# Substitutions in a minibinder against an integral membrane protein 2B-like target

Target sequence: MLSVGGVFLYLLLASRGFCGVRDLDEDDLVRLGPIQESIRVLEEEGVELINVLVPEFSHSDPADIVHDFNMGLTAYLNLPLNKCYITPLNTSIVMPPRDLQELLINIKAHTYLPQFYLVRERMMVTERVDDVKELGNFIYNLCRDHDTYMLERRAAVSGIQKREALNCRLIRHFENTFVVETEICEP

Starting binder: MSKKRTILYSFPIKTSKGKILVLYVFIYEDGLINLLLEPDTPDNPSEEELEKIYEENSKRFDERFGGL

Modelled complex:
């Protein structure tokens, strides 16, 4: 039986139009290099802090990530660019602090054997955020010294021309039982 | 700095093509969690390697988030 939850989640993500949802395979990881990340869970504050480490010459960028469940926002700080990017928190993928802690306890007890999926999203940089203080204390502390922009998720535009090829940067990291590839593009 | 208790989990994960990968999950006494997914290898990290990984990641994490 049974990854009943995994099948439901896969169908939910596919129904929301996420591009590239599929089973994770070894070629994805070998081609793009190993994934490392460090996480702190601030349960009382409703915040998850993530640092993503990449090897030298990786095709993805190192990043700092804040998920703020009280504000309903995620912030990505792309470290090479020193730019912050803001998007609504995606609760279909991101596990809240209490649930994440319970998952880790159940993995320790060997009562849950996770299956991993690859999720790909393309995000377009849109407007600049002028007042970063409005994004909550944790995102403010992450982004206050950096140019900050809103993101908008886009399906692939059909018929994209080479002149319209975007300047895109990739952040690849773990969330829940997913490897998430977030492609952030500037027009 | 001070002695830290570290819990290491290693879990085989089967890919859709049948290849085995290993997810390493490091949970430290101070609440830091490190995740590493690598191709299957014959050896778990040594205690010395785990401490080095902790020191490097903890320092980097505090550098990035230490004002919270």
């Amino acid at each position: 039986m049974l990854s009943v939850g995994g099948v439901f989640l896969y169908l939910l993500l596919a129904s929301r139009g996420f591009c590239g949802v599929r089973d994770l395979d070894e070629d994805d990881l070998v081609r793009l290099g190993p994934i490392q990340e460090s996480i702190r869970v601030l349960e009382e504050e409703g915040v998850e802090l993530i640092n993503v480490l990449v090897p030298e010459f990786s095709h993805s960028d190192p990043a700092d990530i804040v998920h703020d469940f009280n504000m309903g926002l995620t912030a990505y700080l792309n470290l090479p660019l020193n730019k912050c990017y803001i998007t609504p928190l995606n609760t279909s993928i991101v596990m809240p602090p209490r649930d994440l802690q319970e998952l880790l306890i159940n993995i320790k007890a060997h009562t849950y054997l996770p299956q991993f999926y690859l999720v790909r999203e393309r995000m377009m940089v849109t407007e600049r955020v002028d007042d970063v203080k409005e994004l909550g204390n944790f995102i403010y502390n992450l982004c206050r010294d950096h140019d900050t922009y809103m993101l908008e998720r886009r399906a692939a535009v059909s018929g994209i021309q080479k002149r319209e090829a975007l300047n895109c940067r990739l952040i690849r990291h773990f969330e829940n039982t997913f490897v998430v590839e977030t492609e952030i593009c500037e027009p | 700095m001070s002695k830290k208790r570290t819990i290491l989990y290693s879990f085989p994960i089967k890919t859709s093509k049948g290849k085995i990968l290993v997810l390493y999950v490091f949970i430290y006494e101070d609440g830091l969690i490190n995740l590493l997914l690598e191709p299957d290898t014959p050896d778990n990290p040594s205690e010395e390697e785990l401490e080095k990984i902790y020191e490097e990641n903890s320092k980097r994490f505090d550098e990035r988030f230490g004002g919270l």

The site on this integral membrane protein 2B-like target centers on strand I35 to V41, which pairs with the binder's third strand. On one side, the binder's sheet meets hydrophobic target residues (L104, I107, F116, F174) and an acidic stretch, D23 to D27. On the other, its helix lies against target L49, N51 and D64. All structures and outcomes here come from prediction rather than experiment.

## 1. L23->N, L32->Y, L35->F

This mutant is predicted to be deleterious relative to the start, which remains the current lead. Binder L23 rests against target F116 and F174, whereas N23 only grazes F116. Y32 trades target R40 for a hydrogen bond to S38, and F35 preserves the strand pairing. Lost hydrophobic contact is a plausible cause, though no substitution is isolated.

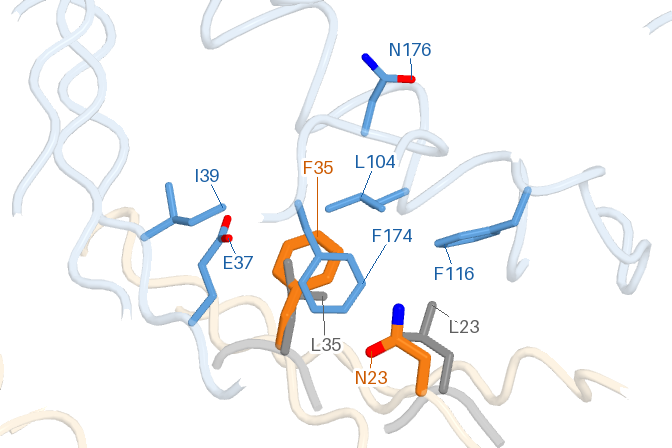
L35->F and L23->N near target I39, F116 and F174, with old side chains gray, new ones orange and target residues blue. Dashes in these pictures mark polar contacts in a single prediction; the text counts only contacts that most of the models share.

## 2. N57->S

The modelled interface improves, and S57 is kept. This helix position brushes target S38 and L53 before, and Q36 and S38 after. Serine may fit more easily beside the target strand, but such light contacts do not explain the gain.

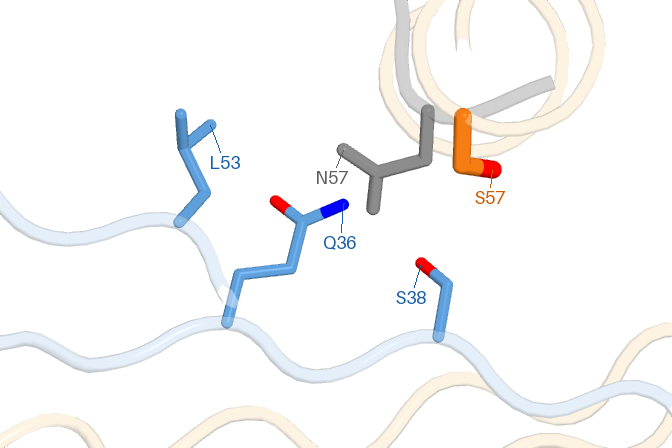
N57->S near target Q36, S38 and L53.

## 3. R60->G, F65->Y, L68->F

The predicted effect is negative, so the current lead stands. G60 gives up target L53, Y65 hydrogen-bonds to the backbone of target I50 and I65, and F68 keeps leucine's partners. Glycine may weaken the helix, or the tyrosine hydroxyl may suit its largely hydrophobic surroundings poorly.

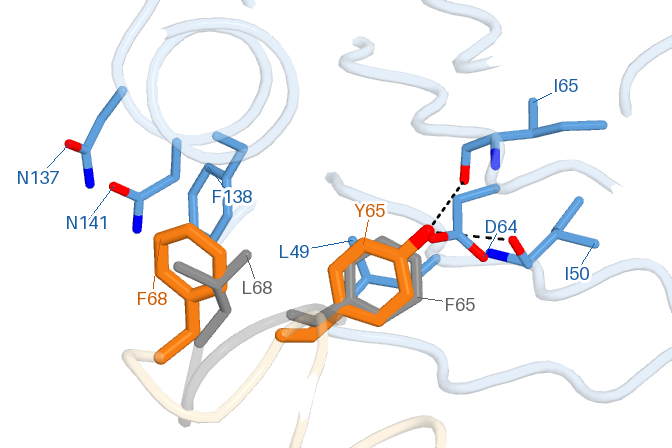
F65->Y and L68->F near target L49, I50, I65 and F138.

## 4. I20->S, L32->F, L35->I

The combination is predicted to be beneficial and becomes the current lead. F32 extends leucine's contact with target R40 to S38 and I39. Binder I35 retains backbone pairing with target E37 and contact with F174, while S20 just reaches target E26. Broader coverage by the ring and isoleucine's preference for strands could both contribute.

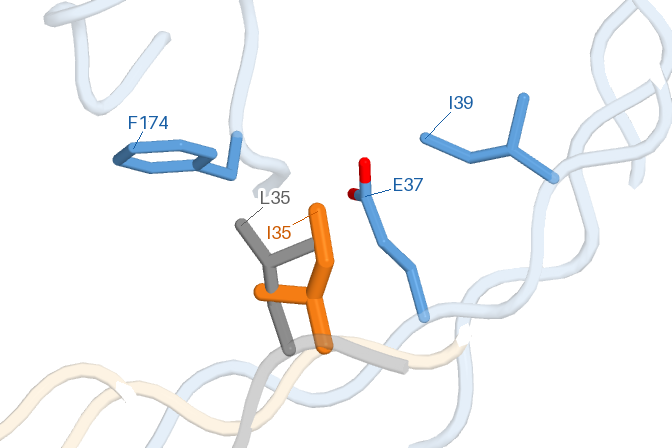
L35->I near target E37, I39 and F174.

## 5. S16->H

This substitution is predicted to be neutral and is not kept. Serine lies against target D23, while histidine only skims M1 and D23, suggesting that this contact matters little.

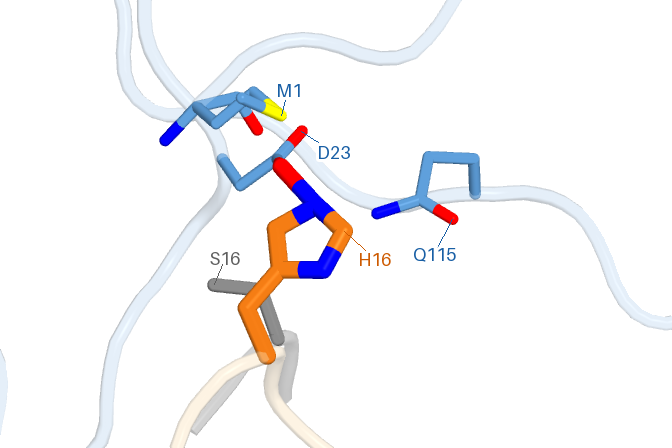
S16->H near target M1, D23 and Q115.

## 6. L21->Y

The modelled interface deteriorates, and L21 stays. Leucine contacts target L24, E26 and L29, but tyrosine retains only L29, and binder K17 loses its salt bridge to target D25. The larger ring may shift this edge of the interface.

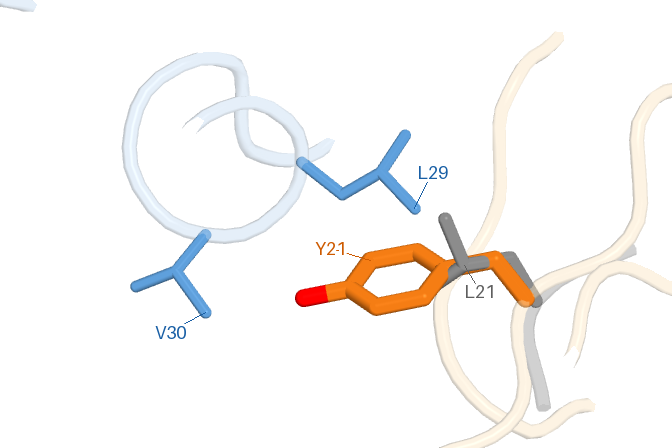
L21->Y near target L29 and V30, with the old binder overlaid on the new pose.

## 7. I35->S, F65->W

This pair is expected to hurt and is dropped. S35 still pairs with target E37 and touches F174, but offers less nonpolar surface. W65 keeps target L49 while exchanging I50 and D64 for I65, V66 and L142. Either the polar strand residue or the bulkier ring could be responsible.

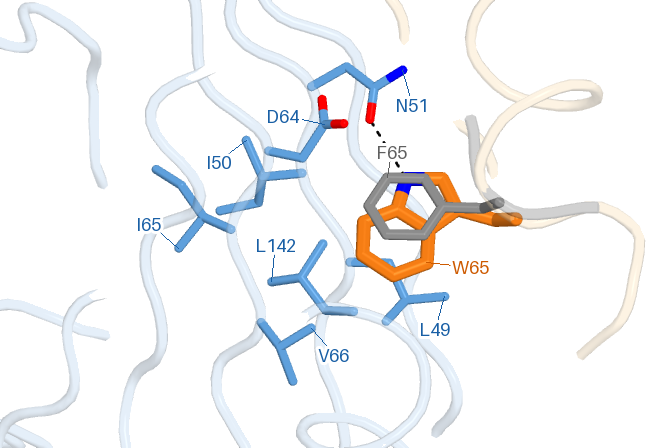
F65->W near target L49, I50, V66 and L142.

## 8. L23->A, R64->K, F65->L

The mutant is predicted to destabilize the complex greatly and is discarded. A23 no longer reaches target F174, K64 loses arginine's salt bridge to target D64, and L65 leaves target I50 and D64 while gaining F138. Losses on both sides of the paired strand probably add up.

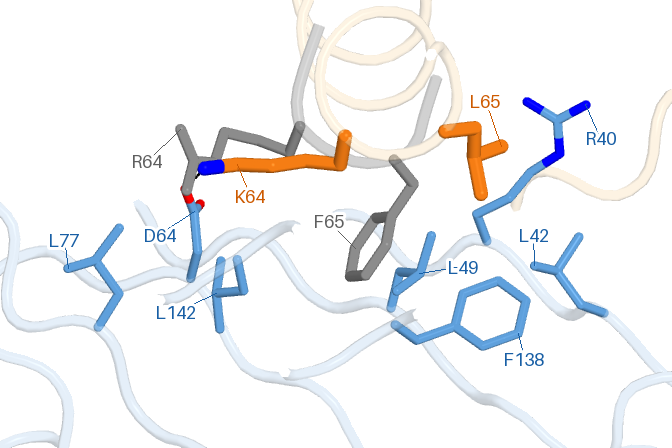
F65->L and R64->K near target L49, D64 and L142, with the old binder overlaid on the new pose.

## 9. L68->Q

The predicted effect is neutral, and L68 remains. Leucine touches target L49 and F138 and makes a backbone hydrogen bond to R40, whereas glutamine only brushes R40 and L49. These terminal contacts appear dispensable.

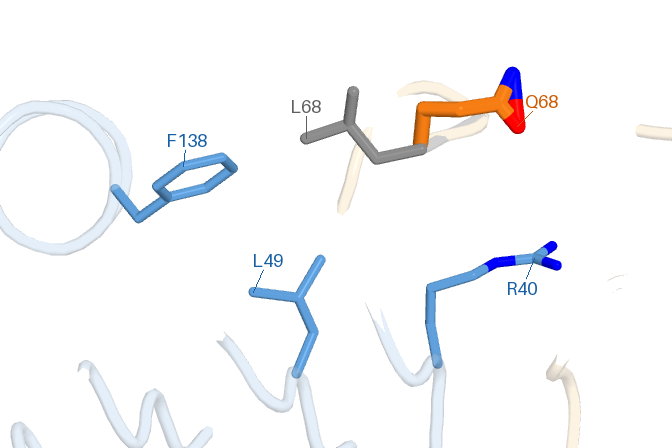
L68->Q near target R40, L49 and F138.

## 10. I13->K, N34->S

These substitutions are predicted to be deleterious, and neither is kept. K13 loses isoleucine's contact with target F116, and S34 loses asparagine's hydrogen bond to target S38. Binder Y9 and F11 also shed contacts with the target helix around K108. A charge probably suits this hydrophobic face poorly, though the missing hydrogen bond may matter too.

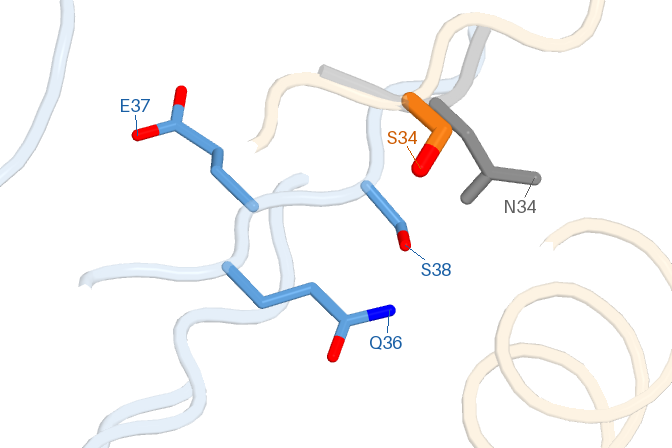
N34->S near target Q36, E37 and S38.

## 11. I27->L, G31->S, F32->L

The modelled interface deteriorates, leaving the current lead unchanged. Position 27 still meets target L104, and position 31 still touches the target strand only lightly. L32 keeps target R40 but loses S38 and I39, which supports a role for the ring without isolating it.

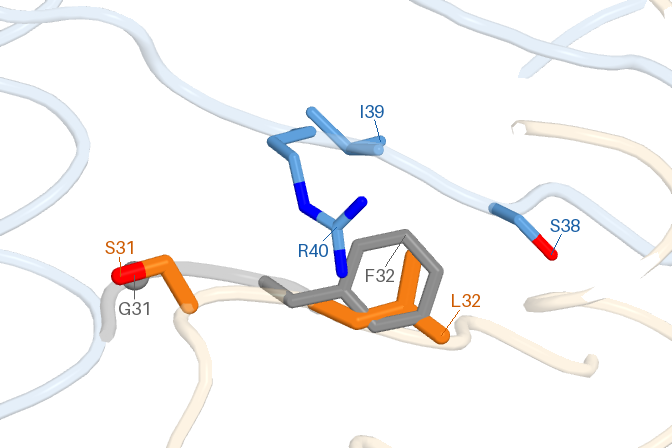
F32->L and G31->S near target S38, I39 and R40.

## 12. F61->H, F65->L

The predicted effect is strongly negative, so both phenylalanines stay. F61 spans target S38 to R40 and L49 to N51, whereas H61 retains only L49. L65 trades target I50 and D64 for L142, and binder F32 also loses contacts. The rings seem to form a cluster that smaller or more polar residues cannot fill.

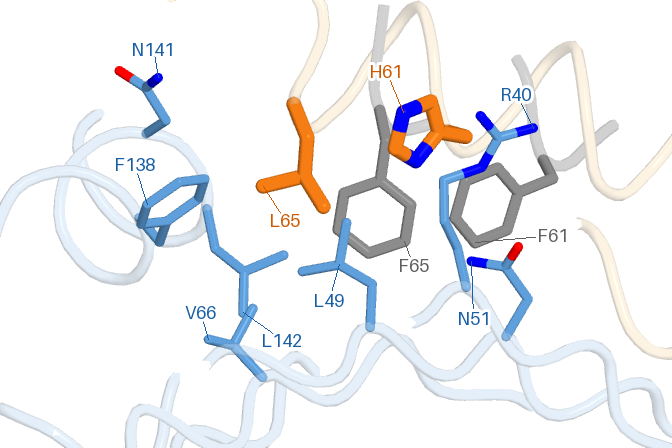
F61->H and F65->L near target R40, L49, N51 and L142.

## 13. F26->R, R60->S

This pair is expected to help, and both substitutions carry forward. S60 keeps arginine's contact with target L53 and adds a hydrogen bond to N51, while binder E56 now also reaches L53. Position 26 has no persistent target contact in either form. The new helix contacts are the likelier explanation, though R26 could act through the fold.

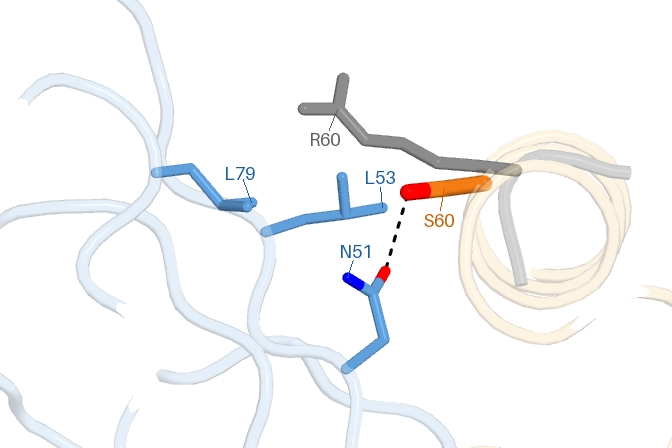
R60->S near target N51, L53 and L79.

## 14. Y9->E, L21->Y, L36->Y

The mutant is predicted to be neutral and is not adopted. E9 largely abandons target L104 and K108, Y21 swaps target E26 for D25, and Y36 adds target P34 alongside Q36. Gains and losses may cancel. Unlike in mutant 6, Y21 retains target L24, so its fit may depend on context.

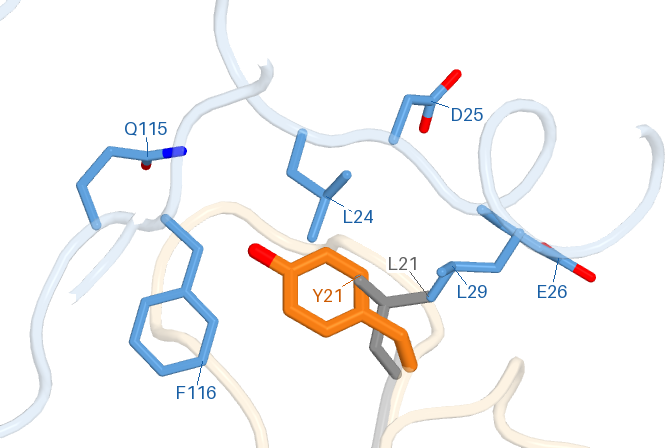
L21->Y near target L24, D25, E26 and L29.

## 15. T15->I

This substitution is predicted to stabilize the complex and joins the current lead. Threonine sits against target D25, whereas isoleucine meets F116. Binder I13 moves from target F116 to I107, which binder F11 releases. Isoleucine keeps threonine's strand-friendly branching and presumably offers the aromatic ring a better nonpolar partner.

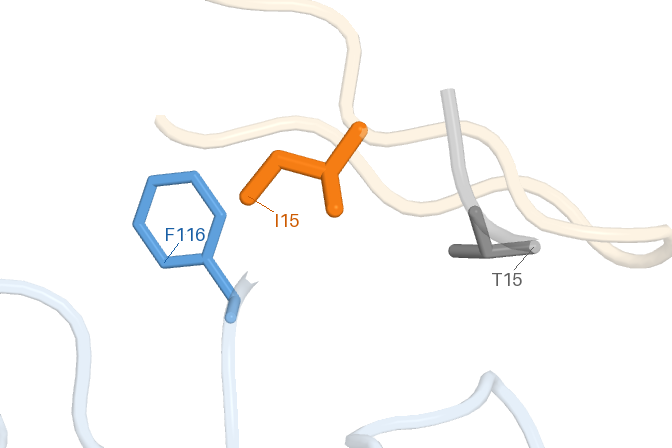
T15->I near target F116, with the old binder overlaid on the new pose.

## 16. S20->F, I35->S, F65->Q

The modelled interface deteriorates sharply, and the mutant is dropped. Position 20 remains peripheral. S35 keeps its backbone pairing but loses target F174. Q65 hydrogen-bonds to target N51 and the I50 backbone but loses L49 and L142. The new polar bonds apparently cannot make up for lost hydrophobic burial.

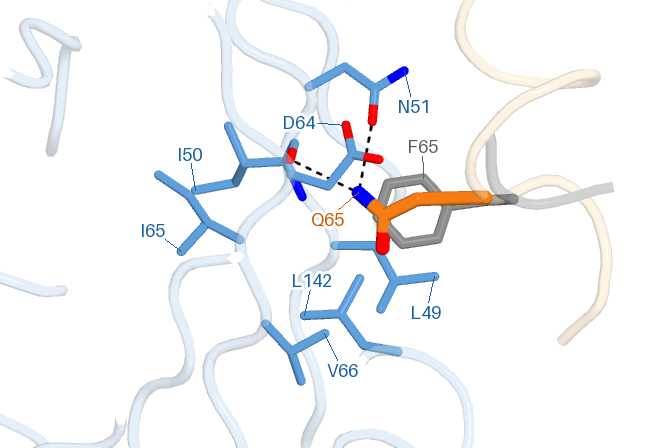
F65->Q near target L49, I50, N51 and L142.

## What this target wants

The best design is mutant 15, which carries T15->I, I20->S, F26->R, L32->F, L35->I, N57->S and R60->S. Its interface is confidently predicted and far better than the starting model's.

Final sequence: MSKKRTILYSFPIKISKGKSLVLYVRIYEDGFINILLEPDTPDNPSEEELEKIYEESSKSFDERFGGL

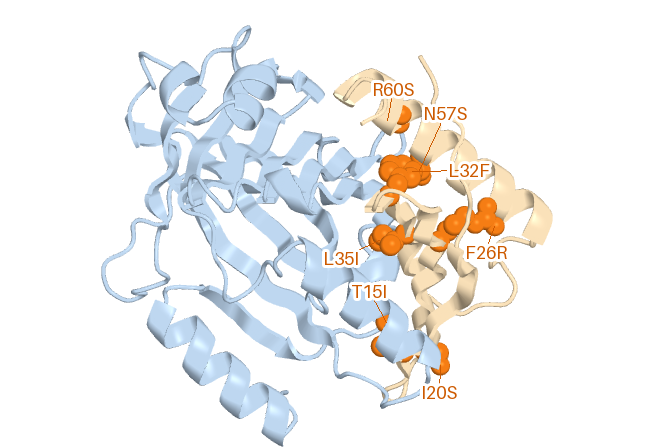
The final complex, with the target pale blue, the binder pale orange and side chains that differ from the start as orange spheres.

The predictions favor a binder strand whose positions 31, 33, 35 and 37 pair with the backbone of target V41, I39, E37 and I35. Along it, they prefer phenylalanine at 32 over target S38 and R40, asparagine at 34 bonding to S38, and isoleucine at 35 against target F174.

On the sheet, they favor aliphatic residues: binder I13 against target I107, I15 against F116, L21 against L24 and L29, and L23 against F174. On the helix, they favor F61 and F65 around target L49, R64 paired with target D64, and small polar residues at 57 and 60. Among the retained substitutions, only N57->S and T15->I are supported individually.

The predictions disfavor shrinking the hydrophobic contacts or making them polar, even in exchange for hydrogen bonds. Every mutant that replaces binder F65 is predicted to be deleterious, although each also carries other substitutions. Binder positions 16 and 68 appear more tolerant.